# Tuning a nanobody against the RelE toxin of Fusobacterium necrophorum

Target, the addiction module toxin RelE: MIKIRYNKQSSKFFKQHQAVKNKFIANLKAFYLEENANVDIKRLQTPIELYRMRIGKYRVIYSIEKNTLILISVEKADTRRDIYKNFP

Starting nanobody (VHH): QVQLVESGGGMVQPGGSLRLSCAASGFTFDEYAMSWVRRAPGKGPEWVSTIIPGFNLTSYADSVKGRFTISRDNAKNTLYLQMNSLKPEDTALYYCTAIKDLEYYNRLGANDYWGQGTQVTVSS

Computed backbone of the complex, before any changes:
């Protein structure tokens, strides 16, 4: 069983998007407990081991250690561009 | 307008300590991953440390583990780097940098915002 620690952002988001939360939990069970490779999860190229799960037009970024999942962010995919600055 | 302003650099002898600060404004600080990157004279940029928002998950370059500590104070919109047991090899211009969208994280090139840097010089 995976224990989930929510932060302020993820708690607020999931209150407003219960269907996404339900699918997130179902996808975690399918991928980690039932070894179902059809869940869209990938490892990010971050120095800390982070994962991203895609759920429709939403994405969940999390870290997982042993049986504890730490939610980092849950966002709708945003087509507005953030400003990227290459430096130095 | 976004600003990242580093401070706390200076000259110190080997074995000494410094604490760097990075004051942030113009964005929602507590939603961003924050990093320190340094550039030694005549060399390319080198990643030093990253702190992920939320649970303050941290990571360090091997060259600084055990000597440097990254931290953040979201109430003050400030990032810190405590540097202990400083070596001449730590001499560099230290930058803070921020990224919100971790799917597109790039230690050196794709971060959203960069500061101007603060100089750290470690010499006898």
């Amino acid at each position: 069983m995976i224990k989930i620690r929510y932060n302020k952002q993820s708690s607020k988001f999931f209150k407003q998007h219960q269907a996404v939360k339900n699918k997130f939990i179902a996808n975690l069970k399918a991928f980690y407990l039932e070894e179902n490779a059809n869940v869209d999860i990938k490892r990010l190229q971050t120095p800390i081991e982070l994962y991203r799960m895609r759920i429709g037009k939403y994405r969940v970024i999390y870290s997982i250690e042993k049986n504890t999942l730490i939610l980092i962010s849950v966002e709708k995919a945003d087509t507005r561009r953030d400003i990227y600055k290459n430096f130095p | 307008q976004v600003q990242l302003v580093e401070s706390g650099g200076g000259m110190v002898q080997p074995g000494g300590s410094l604490r760097l600060s990075c004051a942030a404004s113009g964005f929602t600080f507590d939603e961003y991953a924050m990093s320190w990157v340094r550039r030694a004279p005549g060399k390319g940029p080198e990643w030093v440390s990253t702190i992920i928002p939320g649970f303050n998950l941290t990571s360090y370059a091997d060259s600084v583990k055990g000597r440097f500590t990254i931290s953040r104070d979201n109430a003050k919109n400030t990032l810190y780097l405590q540097m202990n047991s400083l070596k001449p090899e730590d001499t560099a211009l230290y930058y803070c940098t921020a990224i919100k969208d971790l799917e597109y994280y790039n230690r050196l090139g794709a971060n959203d915002y960069w500061g101007q840097g603060t100089q750290v010089t470690v010499s006898s």

The site combined a basic patch (target K42, R52, R54 and R59), a largely hydrophobic loop (P47, I48 and L50), and a surface formed by R5, N7, I70 and I72. The binder's CDR3 faced the basic patch, CDR2 covered the surface around I70, and both met the loop, as did framework W47.

Nothing was measured experimentally; all structures and binding effects are computational predictions. Numbering is sequential along each chain, and each variant was built on and compared with the best design so far, called the reference.

## 1. I52->M/Y105->S/Y113->D

With I52->M/Y105->S/Y113->D, predicted target binding was preserved. Binder M52 kept target I48 but traded I72 for L50, while the small S105 gave up the tyrosine's packing against target T46 and P47. Position 113 stayed clear of the interface. The pose shifted, bringing binder P53 against target I72 and binder R107 against P47, which may have compensated. The starting design remained the reference.

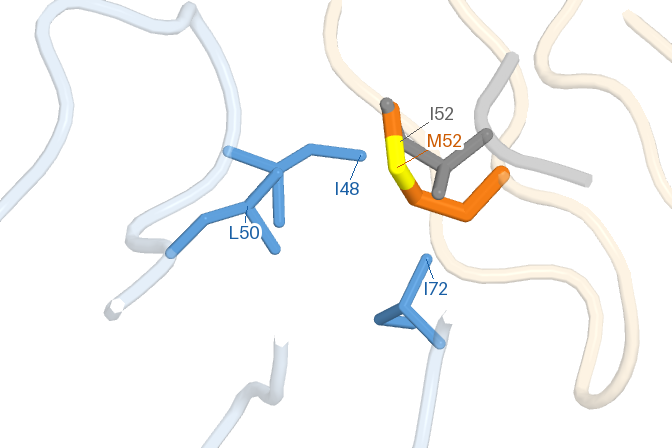
Binder I52->M near target I48, L50 and I72, with the old side chain gray, the new one orange and target residues blue. Here and below, any dashes link polar atoms that lie close in one sampled model; the description keeps to bonds found in a majority of the models.

## 2. L57->D/Y105->R

Engineered into the reference, L57->D/Y105->R loosened predicted binding. Binder L57 had rested against target I70, and Y105 against target T46 and P47. The variant could not be placed reliably, but charged side chains plausibly suited these mostly nonpolar surfaces poorly.

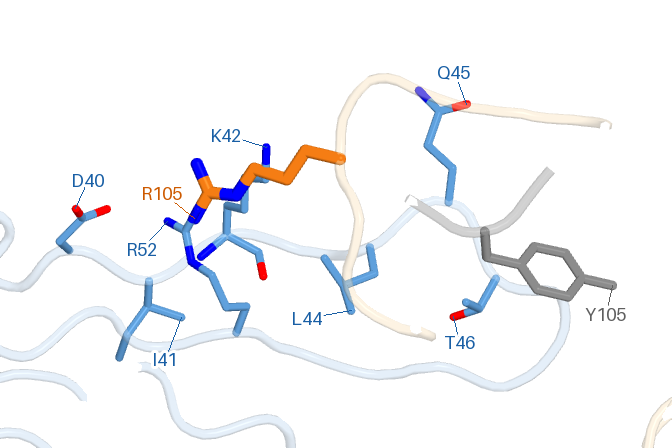
Binder Y105->R, overlaid on the earlier pose, near target K42, Q45, T46 and R52.

## 3. D101->N/E103->I

The binder received D101->N/E103->I, and the computed outcome was a decline. Binder D101 had formed a salt bridge with target R59, and E103 with target K42, R52, R54 and R59. No dependable pose emerged. Both replacements removed negative charge facing the basic patch, the likely cause.

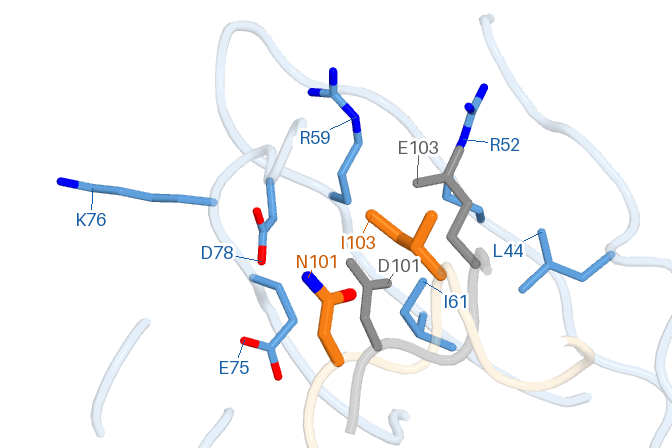
Binder D101->N/E103->I near target L44, R52 and R59.

## 4. P53->L/K100->D/Y105->F

What P53->L/K100->D/Y105->F did to predicted binding was weaken it. Binder P53 and K100 had only grazed target I72 and E75, respectively, while Y105 lay against target T46 and P47. The variant's placement was uncertain, and these contacts did not explain the loss.

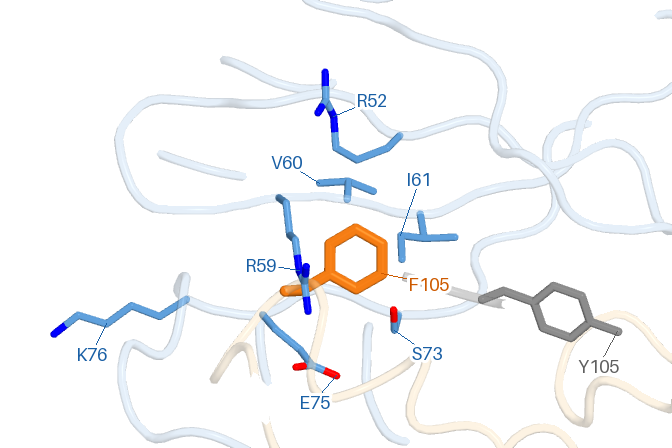
Binder Y105->F, overlaid on the earlier pose, with target R52, R59, I61 and E75.

## 5. D101->Y/L102->N/E103->D

With D101->Y/L102->N/E103->D, predicted binding was diminished. No clear pose remained to inspect. Binder Y101 lacked the charge that had paired with target R59, and N102 put a polar group where leucine had met target L50. Binder D103 stayed acidic but was shorter, perhaps too short to span the basic patch. Any of these could have contributed.

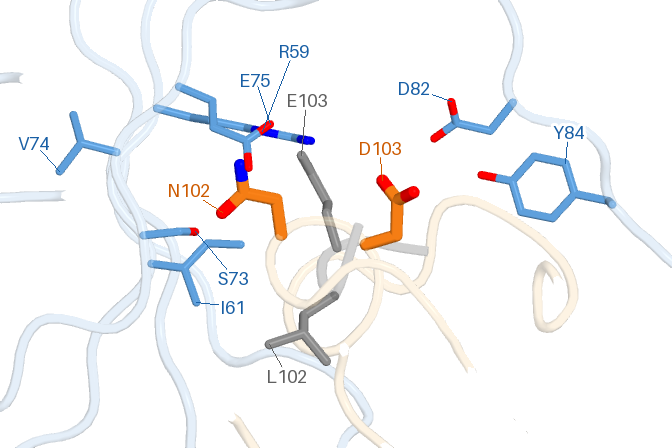
Binder L102->N/E103->D, overlaid on the earlier pose, with target R59, I61 and E75.

## 6. F55->W/Y104->R

Built into the reference, F55->W/Y104->R tightened modelled binding. Binder W55 kept the phenylalanine's contacts with target R5, N7 and I70, added Y6, and hydrogen-bonded to the L71 backbone. Tryptophan offers a larger ring system and an NH donor that phenylalanine lacks.

Binder Y104 had only brushed target R59, whereas R104 lay against target R80 and Y84 and hydrogen-bonded to the R80 backbone. Binder I52 also gained target L50. Either replacement may have helped, and both were carried forward.

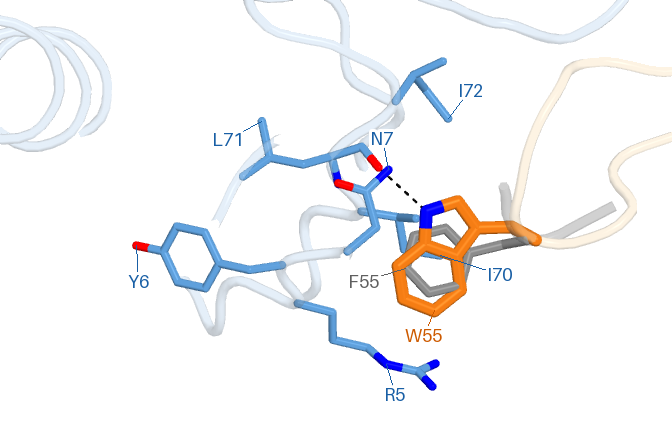
Binder F55->W near target R5, Y6, N7, I70 and L71.

## 7. Y105->F/R107->Y

The change was Y105->F/R107->Y, and predicted binding stayed about the same. Binder F105 still covered target T46 and P47, suggesting that this packing did not need the hydroxyl. Binder Y107 settled against P47, which arginine had only skimmed. Binder R39 and S59 gained hydrogen bonds to the backbone of target P88 and P47, respectively, without a net benefit. The reference was unchanged.

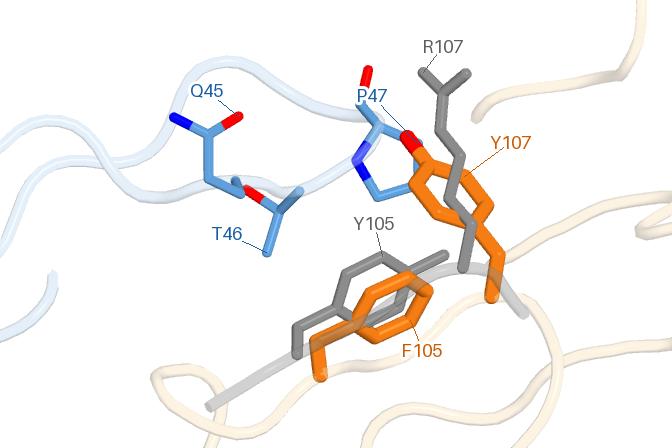
Binder Y105->F/R107->Y near target Q45, T46 and P47.

## 8. L102->Y/R104->D

The predicted effect of L102->Y/R104->D was to weaken binding greatly. Binder L102 had sat against target T46 and I61, and R104 against target R80 and Y84. Tyrosine may have been too bulky, or the charge reversal unfavorable, but without a trustworthy pose the cause stayed open.

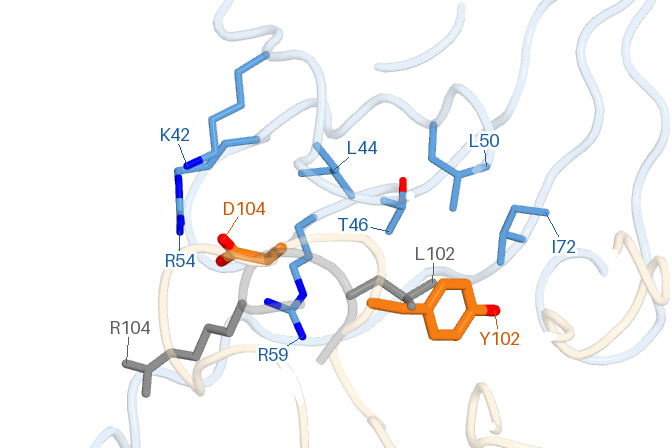
Binder L102->Y/R104->D, overlaid on the earlier pose, with target T46, L50, R54 and R59.

## 9. G54->S/Y105->F/N111->L

With G54->S/Y105->F/N111->L, predicted binding was enhanced. Binder S54 hydrogen-bonded to target N7, where glycine had made no lasting contact. Binder F105 retained target T46 and P47, and binder S59 gained a hydrogen bond to the P47 backbone. Binder L111 lost the backbone hydrogen bond that N111 had shared with target K85. The serine's new bond was a plausible contributor, though it was not tested alone. All three replacements entered the reference.

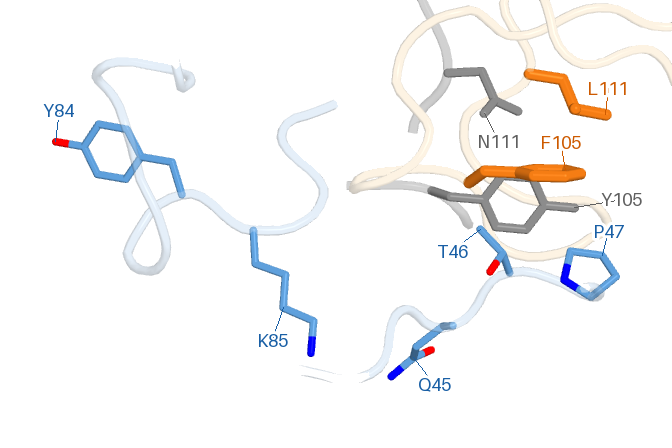
Binder Y105->F/N111->L with target T46, P47, Y84 and K85.

## 10. S59->Y/R104->L

Introduced into the reference, S59->Y/R104->L loosened predicted binding sharply. Binder S59 had fitted against target P47 and I48 while bonding to the P47 backbone; binder R104 no longer had a steady partner in this reference. The variant had no reliable pose, though a large ring crowding the target loop was a reasonable suspect.

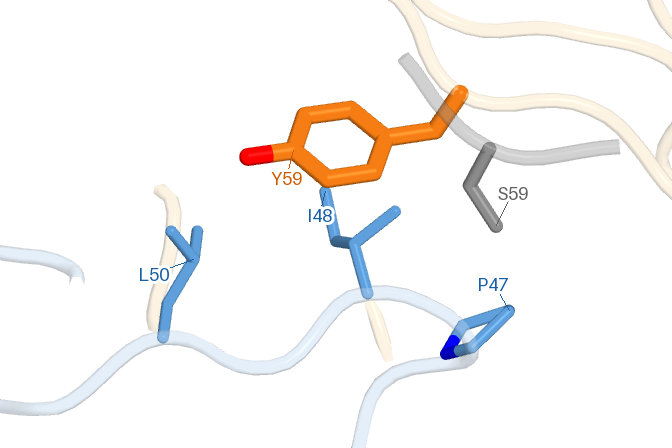
Binder S59->Y near target P47, I48 and L50.

## 11. L57->V/L102->S

The binder received L57->V/L102->S, and the computed outcome was a steep decline. In the reference, these leucines touched target I48 and I61, respectively. Valine has less reach and serine is small and polar, so lost hydrophobic packing was likely, although the new contacts could not be established.

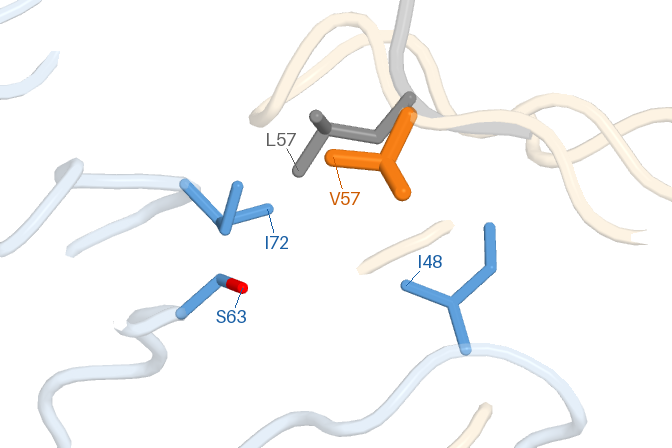
Binder L57->V, overlaid on the earlier pose, near target I48, S63 and I72.

## 12. S54->I/R104->H

What S54->I/R104->H did to modelled binding was weaken it severely. No convincing pose was found. Isoleucine's side chain could not replace the hydrogen bond from binder S54 to target N7, and it added branched bulk beside binder W55. Binder R104 had no stable contact to lose, but an effect of histidine could not be excluded.

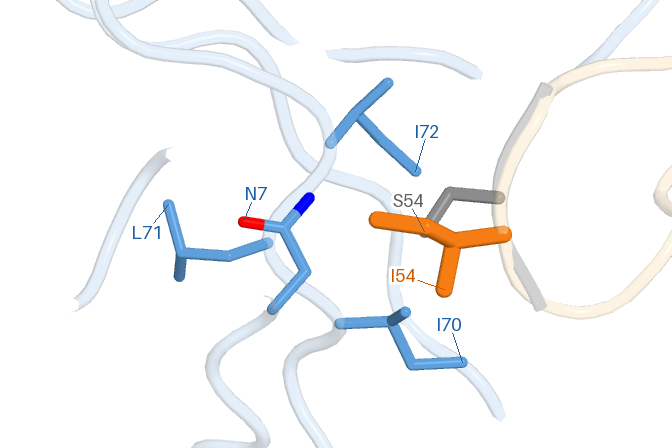
Binder S54->I near target N7, I70, L71 and I72.

## 13. N106->I/R107->E

With N106->I/R107->E, predicted binding was greatly diminished. Binder N106 had lightly touched target Q45, and R107 had leaned on target P47. The variant's position was unresolved. Glutamate may have been a poor partner for proline, but these modest contacts did not fully explain so large a drop.

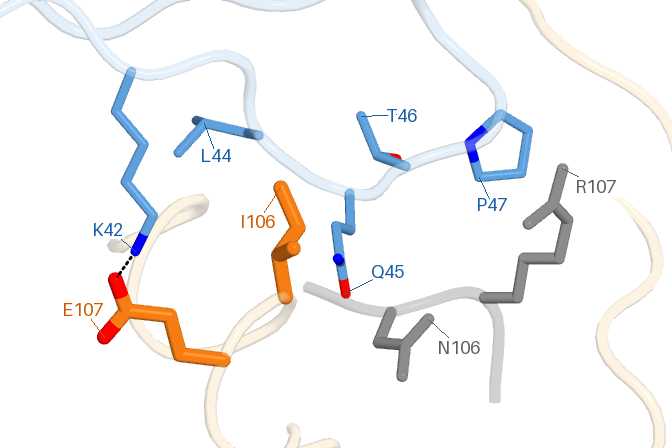
Binder N106->I/R107->E near target Q45, T46 and P47.

## 14. S54->D/W55->F

Engineered into the reference, S54->D/W55->F left predicted binding far looser. Binder D54 still hydrogen-bonded to target N7, but F55 lost target Y6 and the bond to the L71 backbone. Elsewhere, binder I52 lost target L50, binder L57 moved from target I48 to I70, and binder E103 lost its salt bridge to K42. Removing the indole probably mattered, though the new charge may have too.

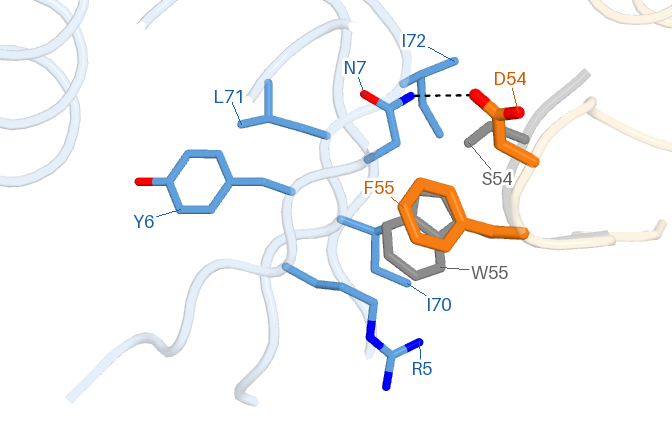
Binder S54->D/W55->F near target R5, Y6, N7 and L71.

## 15. R107->Y/A110->N

The change was R107->Y/A110->N, and the predicted outcome was an improvement. Binder Y107 contacted target P47 as arginine had, binder T50 joined it there, and position 110 made no steady contact before or after. Aromatic rings often pack well against proline, but R107->Y had been part of neutral variant 7, so the gain may have depended on N110 or the changed background. Both replacements were kept.

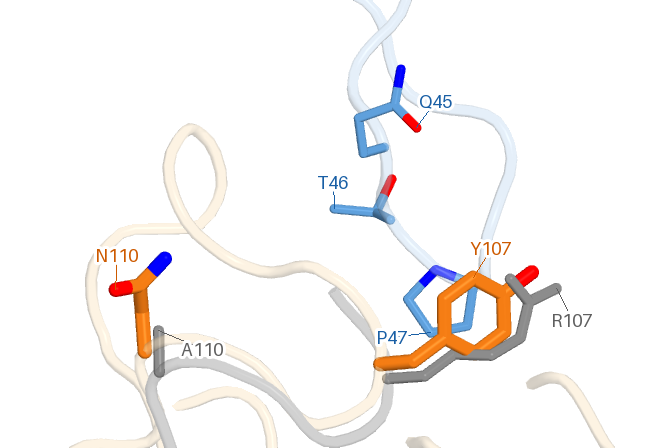
Binder R107->Y/A110->N with target Q45, T46 and P47.

## 16. W55->F/I99->A

The computed effect of W55->F/I99->A was to weaken binding greatly. Binder F55 again lost target Y6 and the L71 hydrogen bond. Binder E103 gained packing against target R59 but lost its K42 salt bridge, binder S59 lost packing against P47, and binder R104 approached the like-charged target R59. Position 99 had no steady target contact either way, though alanine might have altered CDR3's shape. Together with variant 14, this pointed toward the tryptophan without isolating it.

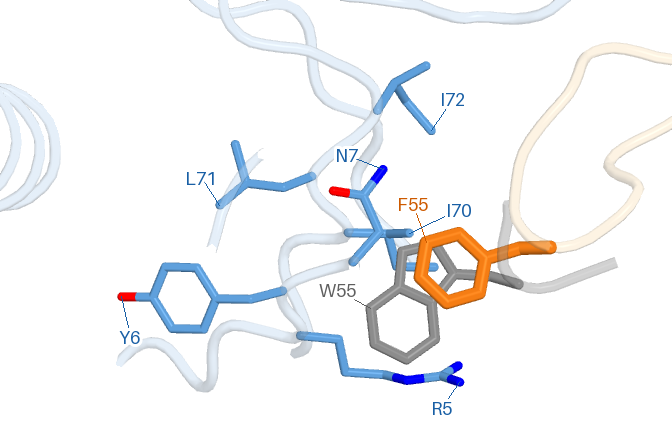
Binder W55->F near target R5, Y6, N7, I70 and L71.

## The resulting design and what the target favored

Variant 15 was the best overall, carrying G54->S/F55->W/Y104->R/Y105->F/R107->Y/A110->N/N111->L. Its predicted binding was far better than the starting design's, and its interface was modelled with moderate confidence.

Final sequence: QVQLVESGGGMVQPGGSLRLSCAASGFTFDEYAMSWVRRAPGKGPEWVSTIIPSWNLTSYADSVKGRFTISRDNAKNTLYLQMNSLKPEDTALYYCTAIKDLERFNYLGNLDYWGQGTQVTVSS

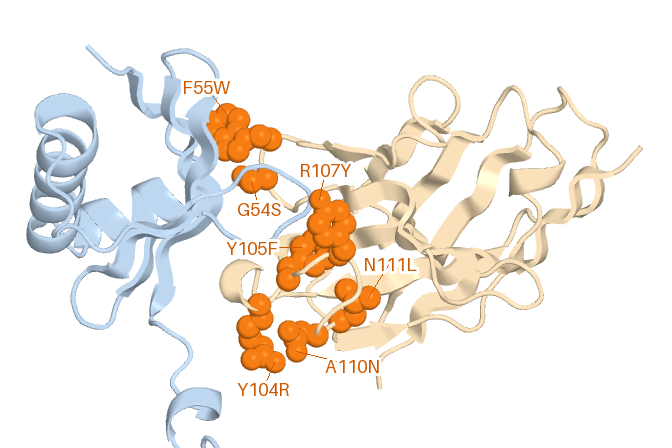
The final complex, with the target pale blue, the binder pale orange and side chains differing from the start as orange spheres.

In CDR2, the predictions favored tryptophan at 55, covering target R5 through N7 and bonding to the L71 backbone, and small hydrogen-bonding side chains at 54 and 59. Aliphatic binder I52, L57 and L102 suited the hydrophobic surface of target I48, L50, I61 and I72. In CDR3, they favored acidic D101 and E103 facing the basic patch, and aromatic rings at 105 and 107 that joined binder W47 and T50 around target P47. Binder 104, 110 and 111 ended without steady contacts, so their roles remained unclear.

Because replacements always came in groups, the warnings are inferences. The predictions argued against neutralizing the binder's acids at 101 and 103, shrinking W55, adding bulk at 54 or 59, making 57 or 102 polar, and placing an acid beside target P47.